The target is a DUF6894 domain-containing protein from an unclassified Sphingopyxis, and the sequence shown may be one domain of it. The site spans an acidic loop and neighboring helix and strand surfaces.

Target sequence: MGRYFFHTRDGHHEIDEVGVDLPDDAAAGLEAVRYGGSLLADDPHILRHDQLLRVECVDDTGRLLCTLLVTSVDANGNLATLAPGSE

Starting nanobody (VHH): DVQLVESGGGVVQPGGSLRLSCVASGYTSSIRRMGWYRQAPGKEREKVAHIDSNGNTYYADSAKGRFTISRDESKNTVYLQMNSLRPEDTAAYYCRALTALGGLFYWGQGTLVTVSS

Computed backbone of the complex, before any changes:
């Protein structure tokens, strides 16, 4: 059991000052993915204006365990710009 | 688990104001975002606003300049101040919390807002 912190960048920089208790580092890595997926489901516009979704998982000693990065690309493999009304 | 209870809905004239409240209880330390969604009859549920654990706010385009999300000092109660209400704001308004644990969403049962002349 350890305490892990999930910092996000989705146009804002959100610092996790509370953390959560999880069984181990593997569980924390999965949590980063689940949390990032939930953020995208909640607001797909996070990826507007060439932004990336970034979720960083850090343990209670300050060690960075993993980083989730999510972006979208167009059919040519380039970063898509998702402006309002752009389809 | 987190429980959310909304209040403050009602009937108001166009141009009027309402203040919605949402009280969170249970495992509230897991909450990372709280916000408001609404659903008008026959429409998809849409995000209105949210506030994150650092106090950053987000507003849908339909809400900007008219609605303000805030929370109390305990961070367990979130408010939506709705000003300059229009008939198209008529909907069931739902409080939603996103938690860090499992990325779970919790919903309140909703409060009805009706804007009619």
């Amino acid at each position: 059991m350890g305490r892990y912190f999930f910092h996000t960048r989705d146009g804002h920089h959100e610092i996790d000052e509370v953390g959560v208790d999880l069984p181990d580092d593997a569980a924390a890595g999965l949590e980063a993915v689940r949390y990032g997926g939930s953020l995208l489901a909640d607001d797909p516009h996070i990826l507007r204006h060439d932004q990336l979704l970034r979720v960083e998982c850090v343990d209670d000693t300050g060690r960075l365990l993993c980083t989730l990065l999510v972006t979208s690309v167009d059919a040519n493999g380039n970063l898509a710009t998702l402006a309002p009304g752009s389809e | 688990d987190v429980q959310l209870v909304e209040s403050g809905g009602g009937v108001v004239q166009p141009g009027g104001s309402l203040r919605l409240s949402c009280v969170a209880s249970g495992y509230t330390s897991s909450i990372r975002r709280m916000g408001w969604y609404r659903q008008a009859p026959g429409k998809e549920r849409e995000k209105v606003a949210h506030i994150d654990s650092n106090g950053n706010t987000y507003y849908a385009d339909s809400a900007k300049g008219r609605f303000t999300i805030s929370r109390d000092e305990s961070k367990n109660t979130v408010y939506l101040q709705m000003n300059s209400l229009r008939p198209e704001d008529t909907a069931a308004y739902y409080c939603r919390a996103l938690t860090a644990l499992g990325g779970l969403f919790y919903w309140g049962q909703g409060t009805l807002v009706t804007v009619s002349s």

All structures and binding outcomes here are computed rather than measured. Numbering is sequential along each chain and follows no antibody scheme.

Initially, binder Arg32 and Arg33 form salt bridges with the acidic loop, CDR2 lies along that loop, and CDR3 meets the helical surface. Binder Tyr37, Lys47 and Arg96 converge on target Asp42.

## Positions 57 and 103

Changing threonine 57 to histidine and glycine 103 to lysine is expected to weaken the complex. Originally, Thr57 in CDR2 grazes target His12, and the Gly103 backbone in CDR3 hydrogen-bonds to target Ser38. Lysine may crowd that approach, but the variant cannot be placed reliably.

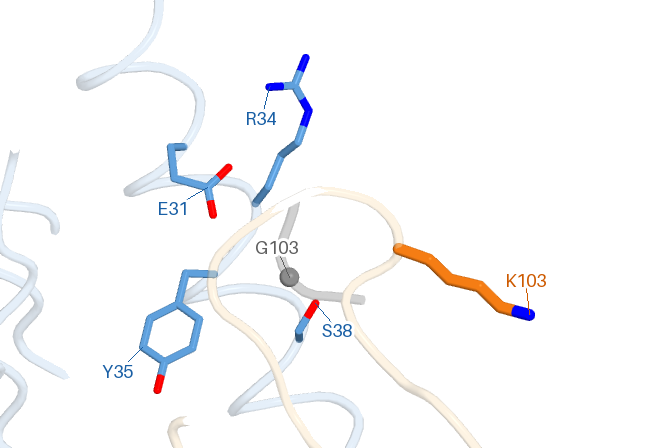
Glycine 103 to lysine, overlaid on the earlier pose, with the old residue gray, the new orange, and target Glu31, Arg34, Tyr35 and Ser38 blue. Each close-up shows one of several predicted models, with close polar atoms joined by dashes; only those that persist from model to model count as bonds in the text.

## Positions 54 and 102

With asparagine 54 to aspartate and glycine 102 to serine, the binder's predicted hold loosens. Asn54 in CDR2 hydrogen-bonds to the target Ile15 backbone, and the Gly102 backbone in CDR3 to target Glu31. No dependable pose emerges, though aspartate could be repelled by nearby target Glu14.

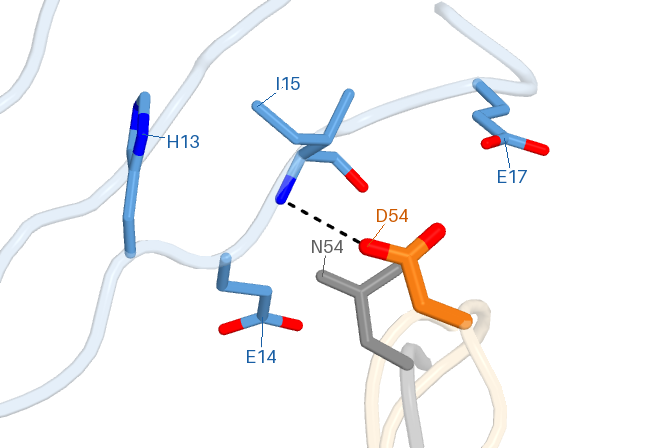
Asparagine 54 to aspartate, with target His13, Glu14, Ile15 and Glu17.

## Positions 29 and 105

The variant carrying serine 29 to asparagine and phenylalanine 105 to valine roughly ties with the working design in predicted binding and is not retained. CDR1 loses a light contact with target Val18, and CDR3 loses the phenylalanine's packing against target Ser38 and Asp42. New packing, including binder Tyr58 against target His12, may compensate.

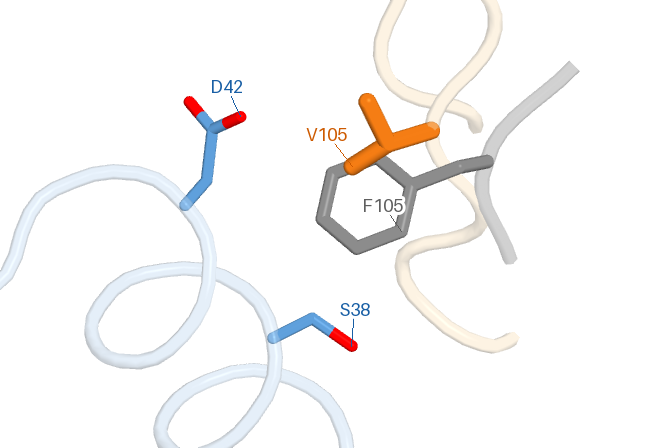
Phenylalanine 105 to valine, with target Ser38 and Asp42.

## Positions 29 and 100

Changing serine 29 to isoleucine and alanine 100 to leucine is expected to strengthen the complex greatly. The original side chains scarcely reach the target. Ile29 in CDR1 now rests against target Val18, and Leu100 in CDR3 against target Phe6, Val20, Glu31 and Tyr35. Burying more nonpolar surface probably explains the gain, although the two contributions cannot be separated. Both replacements enter the working design.

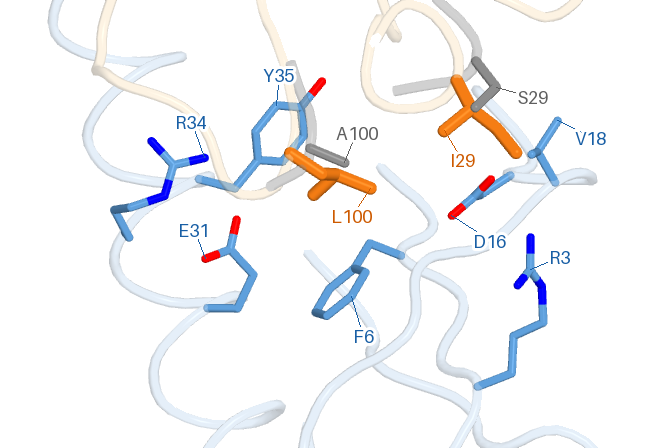
Alanine 100 to leucine and serine 29 to isoleucine, with target Phe6, Val18, Glu31 and Tyr35.

## Positions 32 and 33

With arginine 32 to lysine and arginine 33 to tyrosine, both in CDR1, the modelled hold loosens sharply. Binder Arg32 pairs with target Asp16 and hydrogen-bonds to the target Gly19 backbone, while binder Arg33 bridges target Asp10 and Glu14. The variant has no reliable pose, plausibly because tyrosine lacks the charge and lysine lacks arginine's broad hydrogen-bonding group.

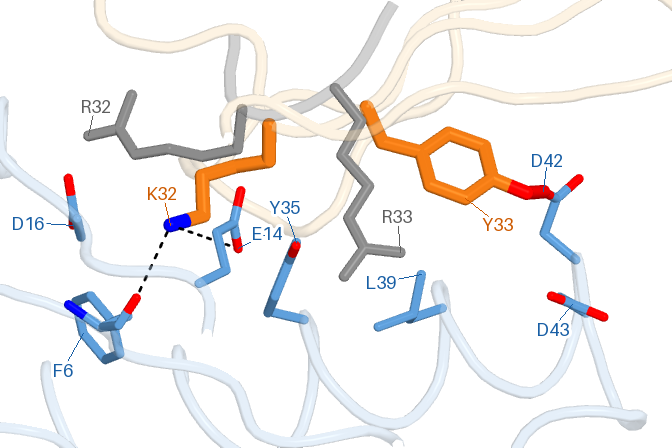
Arginine 32 to lysine and arginine 33 to tyrosine, with target Glu14, Asp16, Tyr35 and Leu39.

## Positions 32 and 53

Against arginine 32 to leucine and serine 53 to alanine, the working design has a large advantage in predicted binding. Leucine cannot form a salt bridge with target Asp16, and alanine removes the CDR2 hydroxyl that bonds to target Glu14. Either loss could matter, but the variant's placement is uncertain.

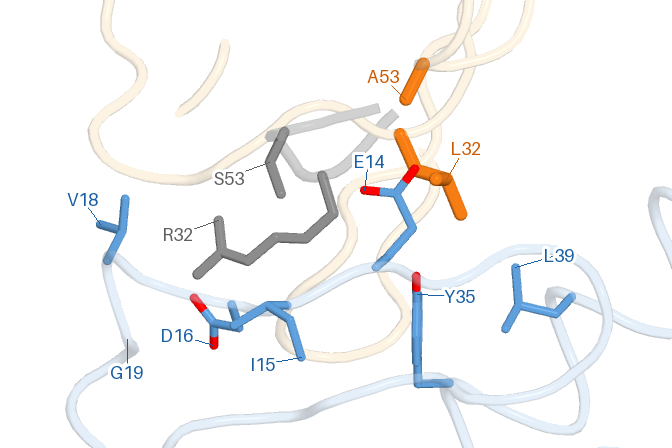
Arginine 32 to leucine and serine 53 to alanine, with target Glu14, Asp16, Gly19 and Tyr35.

## Positions 28 and 54

Changing threonine 28 to isoleucine and asparagine 54 to serine is expected to strengthen the complex. Position 28 in CDR1 makes no stable target contact in either form. Binder Ser54 sheds asparagine's packing but keeps the bond to target Ile15, and binder Asn56 gains one to the target His13 backbone. The smaller residue may let CDR2 settle better, though Ile28 could contribute indirectly. Both are carried forward.

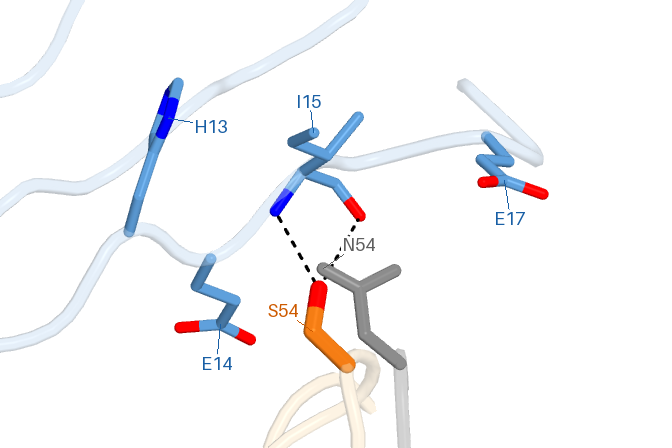
Asparagine 54 to serine, with target His13, Glu14, Ile15 and Glu17.

## Positions 32 and 53 revisited

With arginine 32 to lysine and serine 53 to leucine, the predicted hold loosens greatly. Binder Lys32 pairs with target Glu14 and Asp16, but its hydrogen bond to the target backbone shifts from Gly19 to Phe6. Binder Leu53 trades hydrogen bonds with target Glu14 for packing against both acids. Covering charged groups with a nonpolar side chain may be costly.

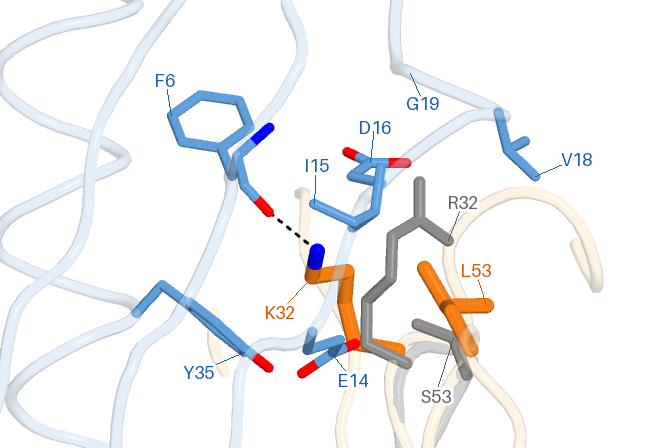
Arginine 32 to lysine and serine 53 to leucine, with target Phe6, Glu14, Asp16 and Gly19.

## Positions 96 and 104

Arginine 96 to lysine and leucine 104 to glycine, both in CDR3, give the variant the advantage over the working design in predicted binding. Binder Lys96 preserves the salt bridge to target Asp42. Binder Gly104 gives up packing against target Ser38, and binder Leu100 against target Glu31, so the contacts do not explain the gain. Both replacements are retained.

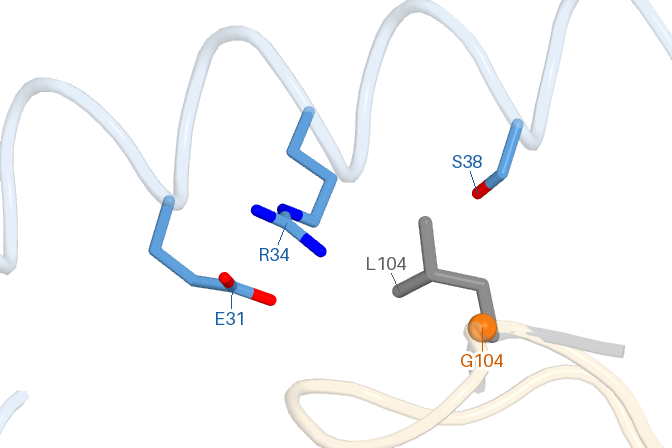
Leucine 104 to glycine, with target Glu31, Arg34 and Ser38.

## Positions 30 and 34

Changing serine 30 to glycine and methionine 34 to isoleucine is expected to leave the complex essentially unchanged. In CDR1, Ser30 only brushes target Val20, and Met34 and both new residues lack persistent target contacts, consistent with a peripheral role. Neither replacement is kept.

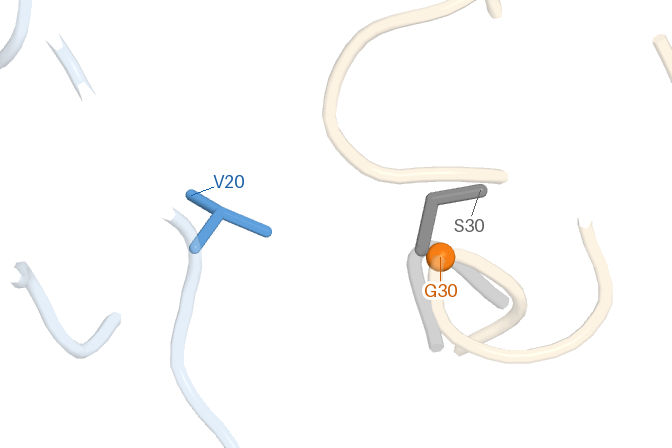
Serine 30 to glycine, with target Val20.

## Positions 99 and 101

With threonine 99 to leucine and leucine 101 to arginine, both in CDR3, the computed hold loosens. Position 99 still only grazes target Tyr35. Binder Arg101 keeps the contact with target Val20 and its backbone bond to target Glu31, but loses leucine's packing against target Leu22 and Glu31. This partly nonpolar patch may suit leucine better, despite the nearby acid.

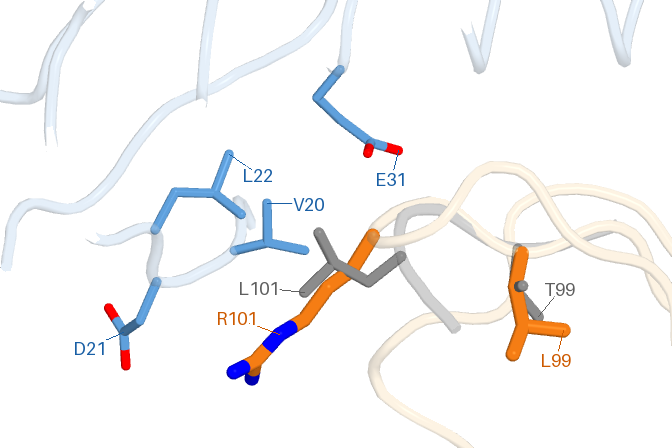
Leucine 101 to arginine and threonine 99 to leucine, with target Val20, Asp21, Leu22 and Glu31.

## Positions 52 and 100

Compared with aspartate 52 to phenylalanine and leucine 100 to isoleucine, the working design is far ahead in predicted binding. Phe52 removes a CDR2 negative charge close to target Glu14, yet binder Arg33 abandons target Asp10 and Glu14 for Asp42. Binder Asp52 may therefore help orient that arginine. Binder Ile100 also exchanges contact with target Val20 for Glu31, so the cause remains ambiguous.

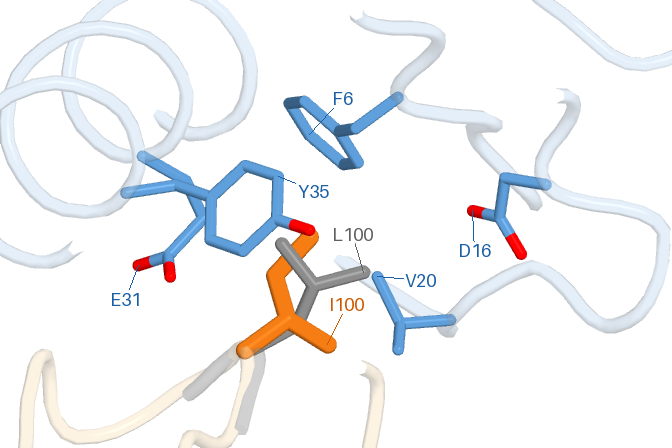
Leucine 100 to isoleucine, with target Phe6, Val20, Glu31 and Tyr35.

## Positions 98 and 100

Changing leucine 98 to tyrosine and leucine 100 to phenylalanine is expected to weaken the complex greatly. In CDR3, Tyr98 gains a hydrogen bond to target Asp42 but leaves target Leu39. Binder Phe100 keeps leucine's partners, while packing is lost between binder Arg32 and target Tyr35, and between binder Leu101 and target Glu31. The bulkier rings may displace their neighbors.

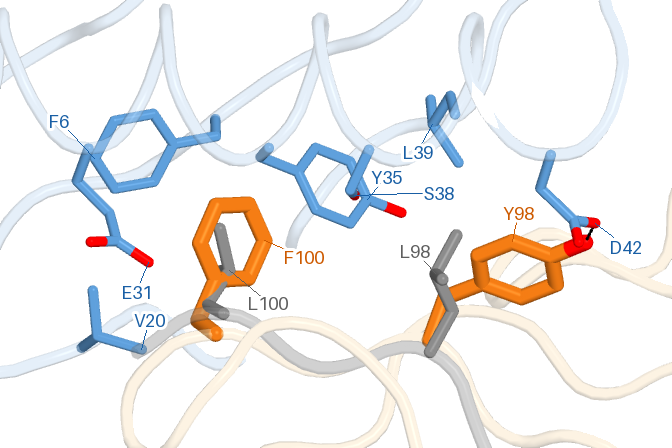
Leucine 100 to phenylalanine and leucine 98 to tyrosine, with target Phe6, Tyr35, Leu39 and Asp42.

## Positions 32 and 52

With arginine 32 to threonine and aspartate 52 to glycine, the predicted hold becomes much looser. Binder Thr32 hydrogen-bonds to target Tyr35 but loses the links to target Asp16 and Gly19, and the binder Ser53 side chain releases target Glu14. Threonine is probably a poor substitute for a long, charged side chain, and glycine may unsettle CDR2.

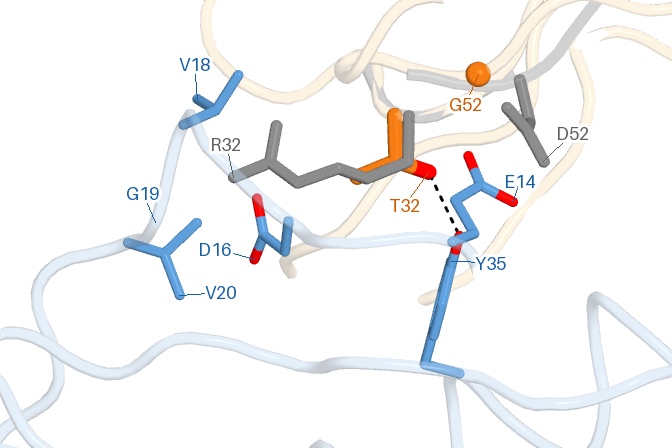
Arginine 32 to threonine and aspartate 52 to glycine, with target Glu14, Asp16, Gly19 and Tyr35.

## Positions 28 and 99

Isoleucine 28 to threonine and threonine 99 to serine leave the variant far behind the working design in predicted binding. Position 28 still has no lasting target contact, and binder Ser99 loses only a marginal one with target Tyr35. These local changes do not explain so large an effect, although binder Asn56 also loses its bond to target His13.

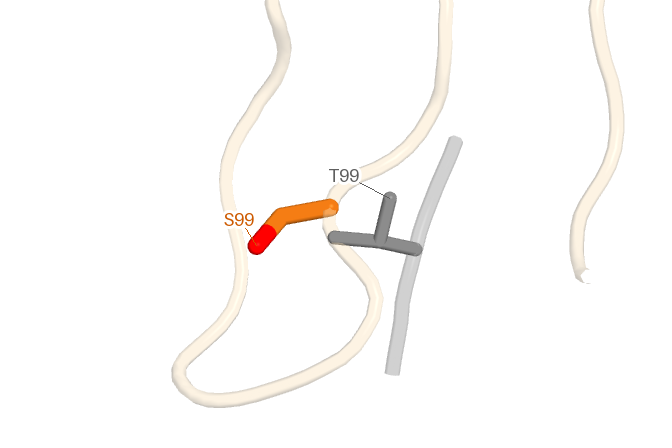
Threonine 99 to serine, with no target residue near enough to draw.

## Positions 56 and 100

Changing asparagine 56 to isoleucine and leucine 100 to proline is expected to weaken the complex severely. Ile56 in CDR2 still touches target His12 but loses the hydrogen bond to target His13. Binder Pro100 retains leucine's partners, while binder Arg33 leaves target Glu14 and Leu39 and pairs with target Asp42. The lost polar links and proline's constraint on CDR3 may both contribute.

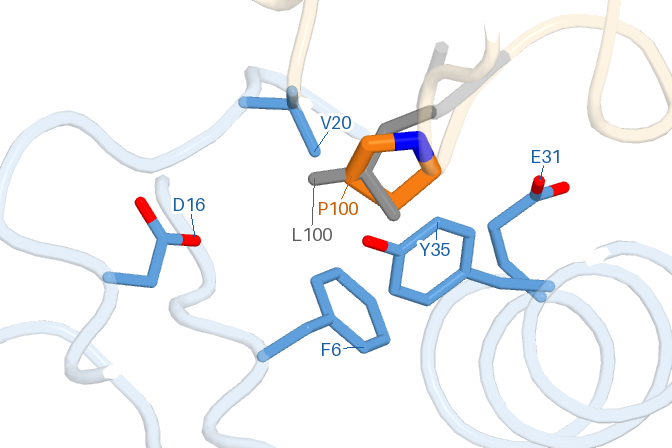
Leucine 100 to proline, with target Phe6, Val20 and Tyr35.

## The resulting design

The best design is predicted to bind far better than the start. It combines threonine 28 to isoleucine, serine 29 to isoleucine, asparagine 54 to serine, arginine 96 to lysine, alanine 100 to leucine and leucine 104 to glycine.

Final sequence: DVQLVESGGGVVQPGGSLRLSCVASGYIISIRRMGWYRQAPGKEREKVAHIDSSGNTYYADSAKGRFTISRDESKNTVYLQMNSLRPEDTAAYYCKALTLLGGGFYWGQGTLVTVSS

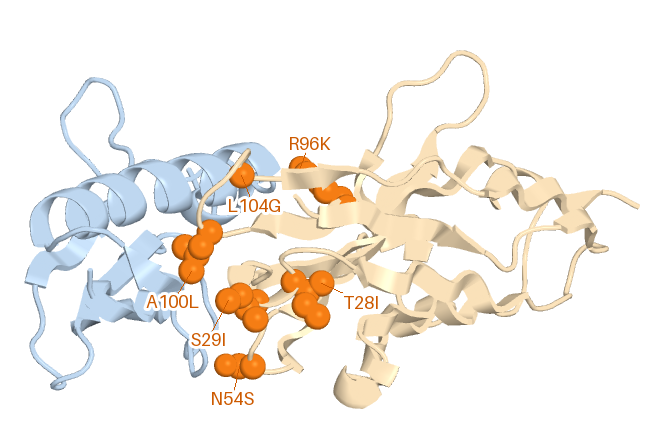
The final complex, with the target pale blue, the binder pale orange, and side chains that differ from the start as orange spheres.

Because replacements come in pairs, preferences at single positions are inferences. At the target's acidic loop, the predictions favor binder Arg32 and Arg33 for salt bridges, with small hydrogen-bonding residues at 53, 54 and 56. Binder Asp52 appears worth keeping despite its charge. Target Asp42 is served by binder Tyr37 and positive side chains at 47 and 96.

On the nonpolar surface, the predictions favor binder leucines at 98, 100 and 101, covering target Leu39, Phe6, Val20, Tyr35 and Leu22, accompanied by isoleucines at binder positions 28 and 29 and glycine at 104. They disfavor variants that replace either CDR1 arginine, make 52, 53 or 56 nonpolar, add an acid at 54, enlarge the glycines at 102 and 103, or exchange those three leucines for aromatic, beta-branched, charged or proline residues.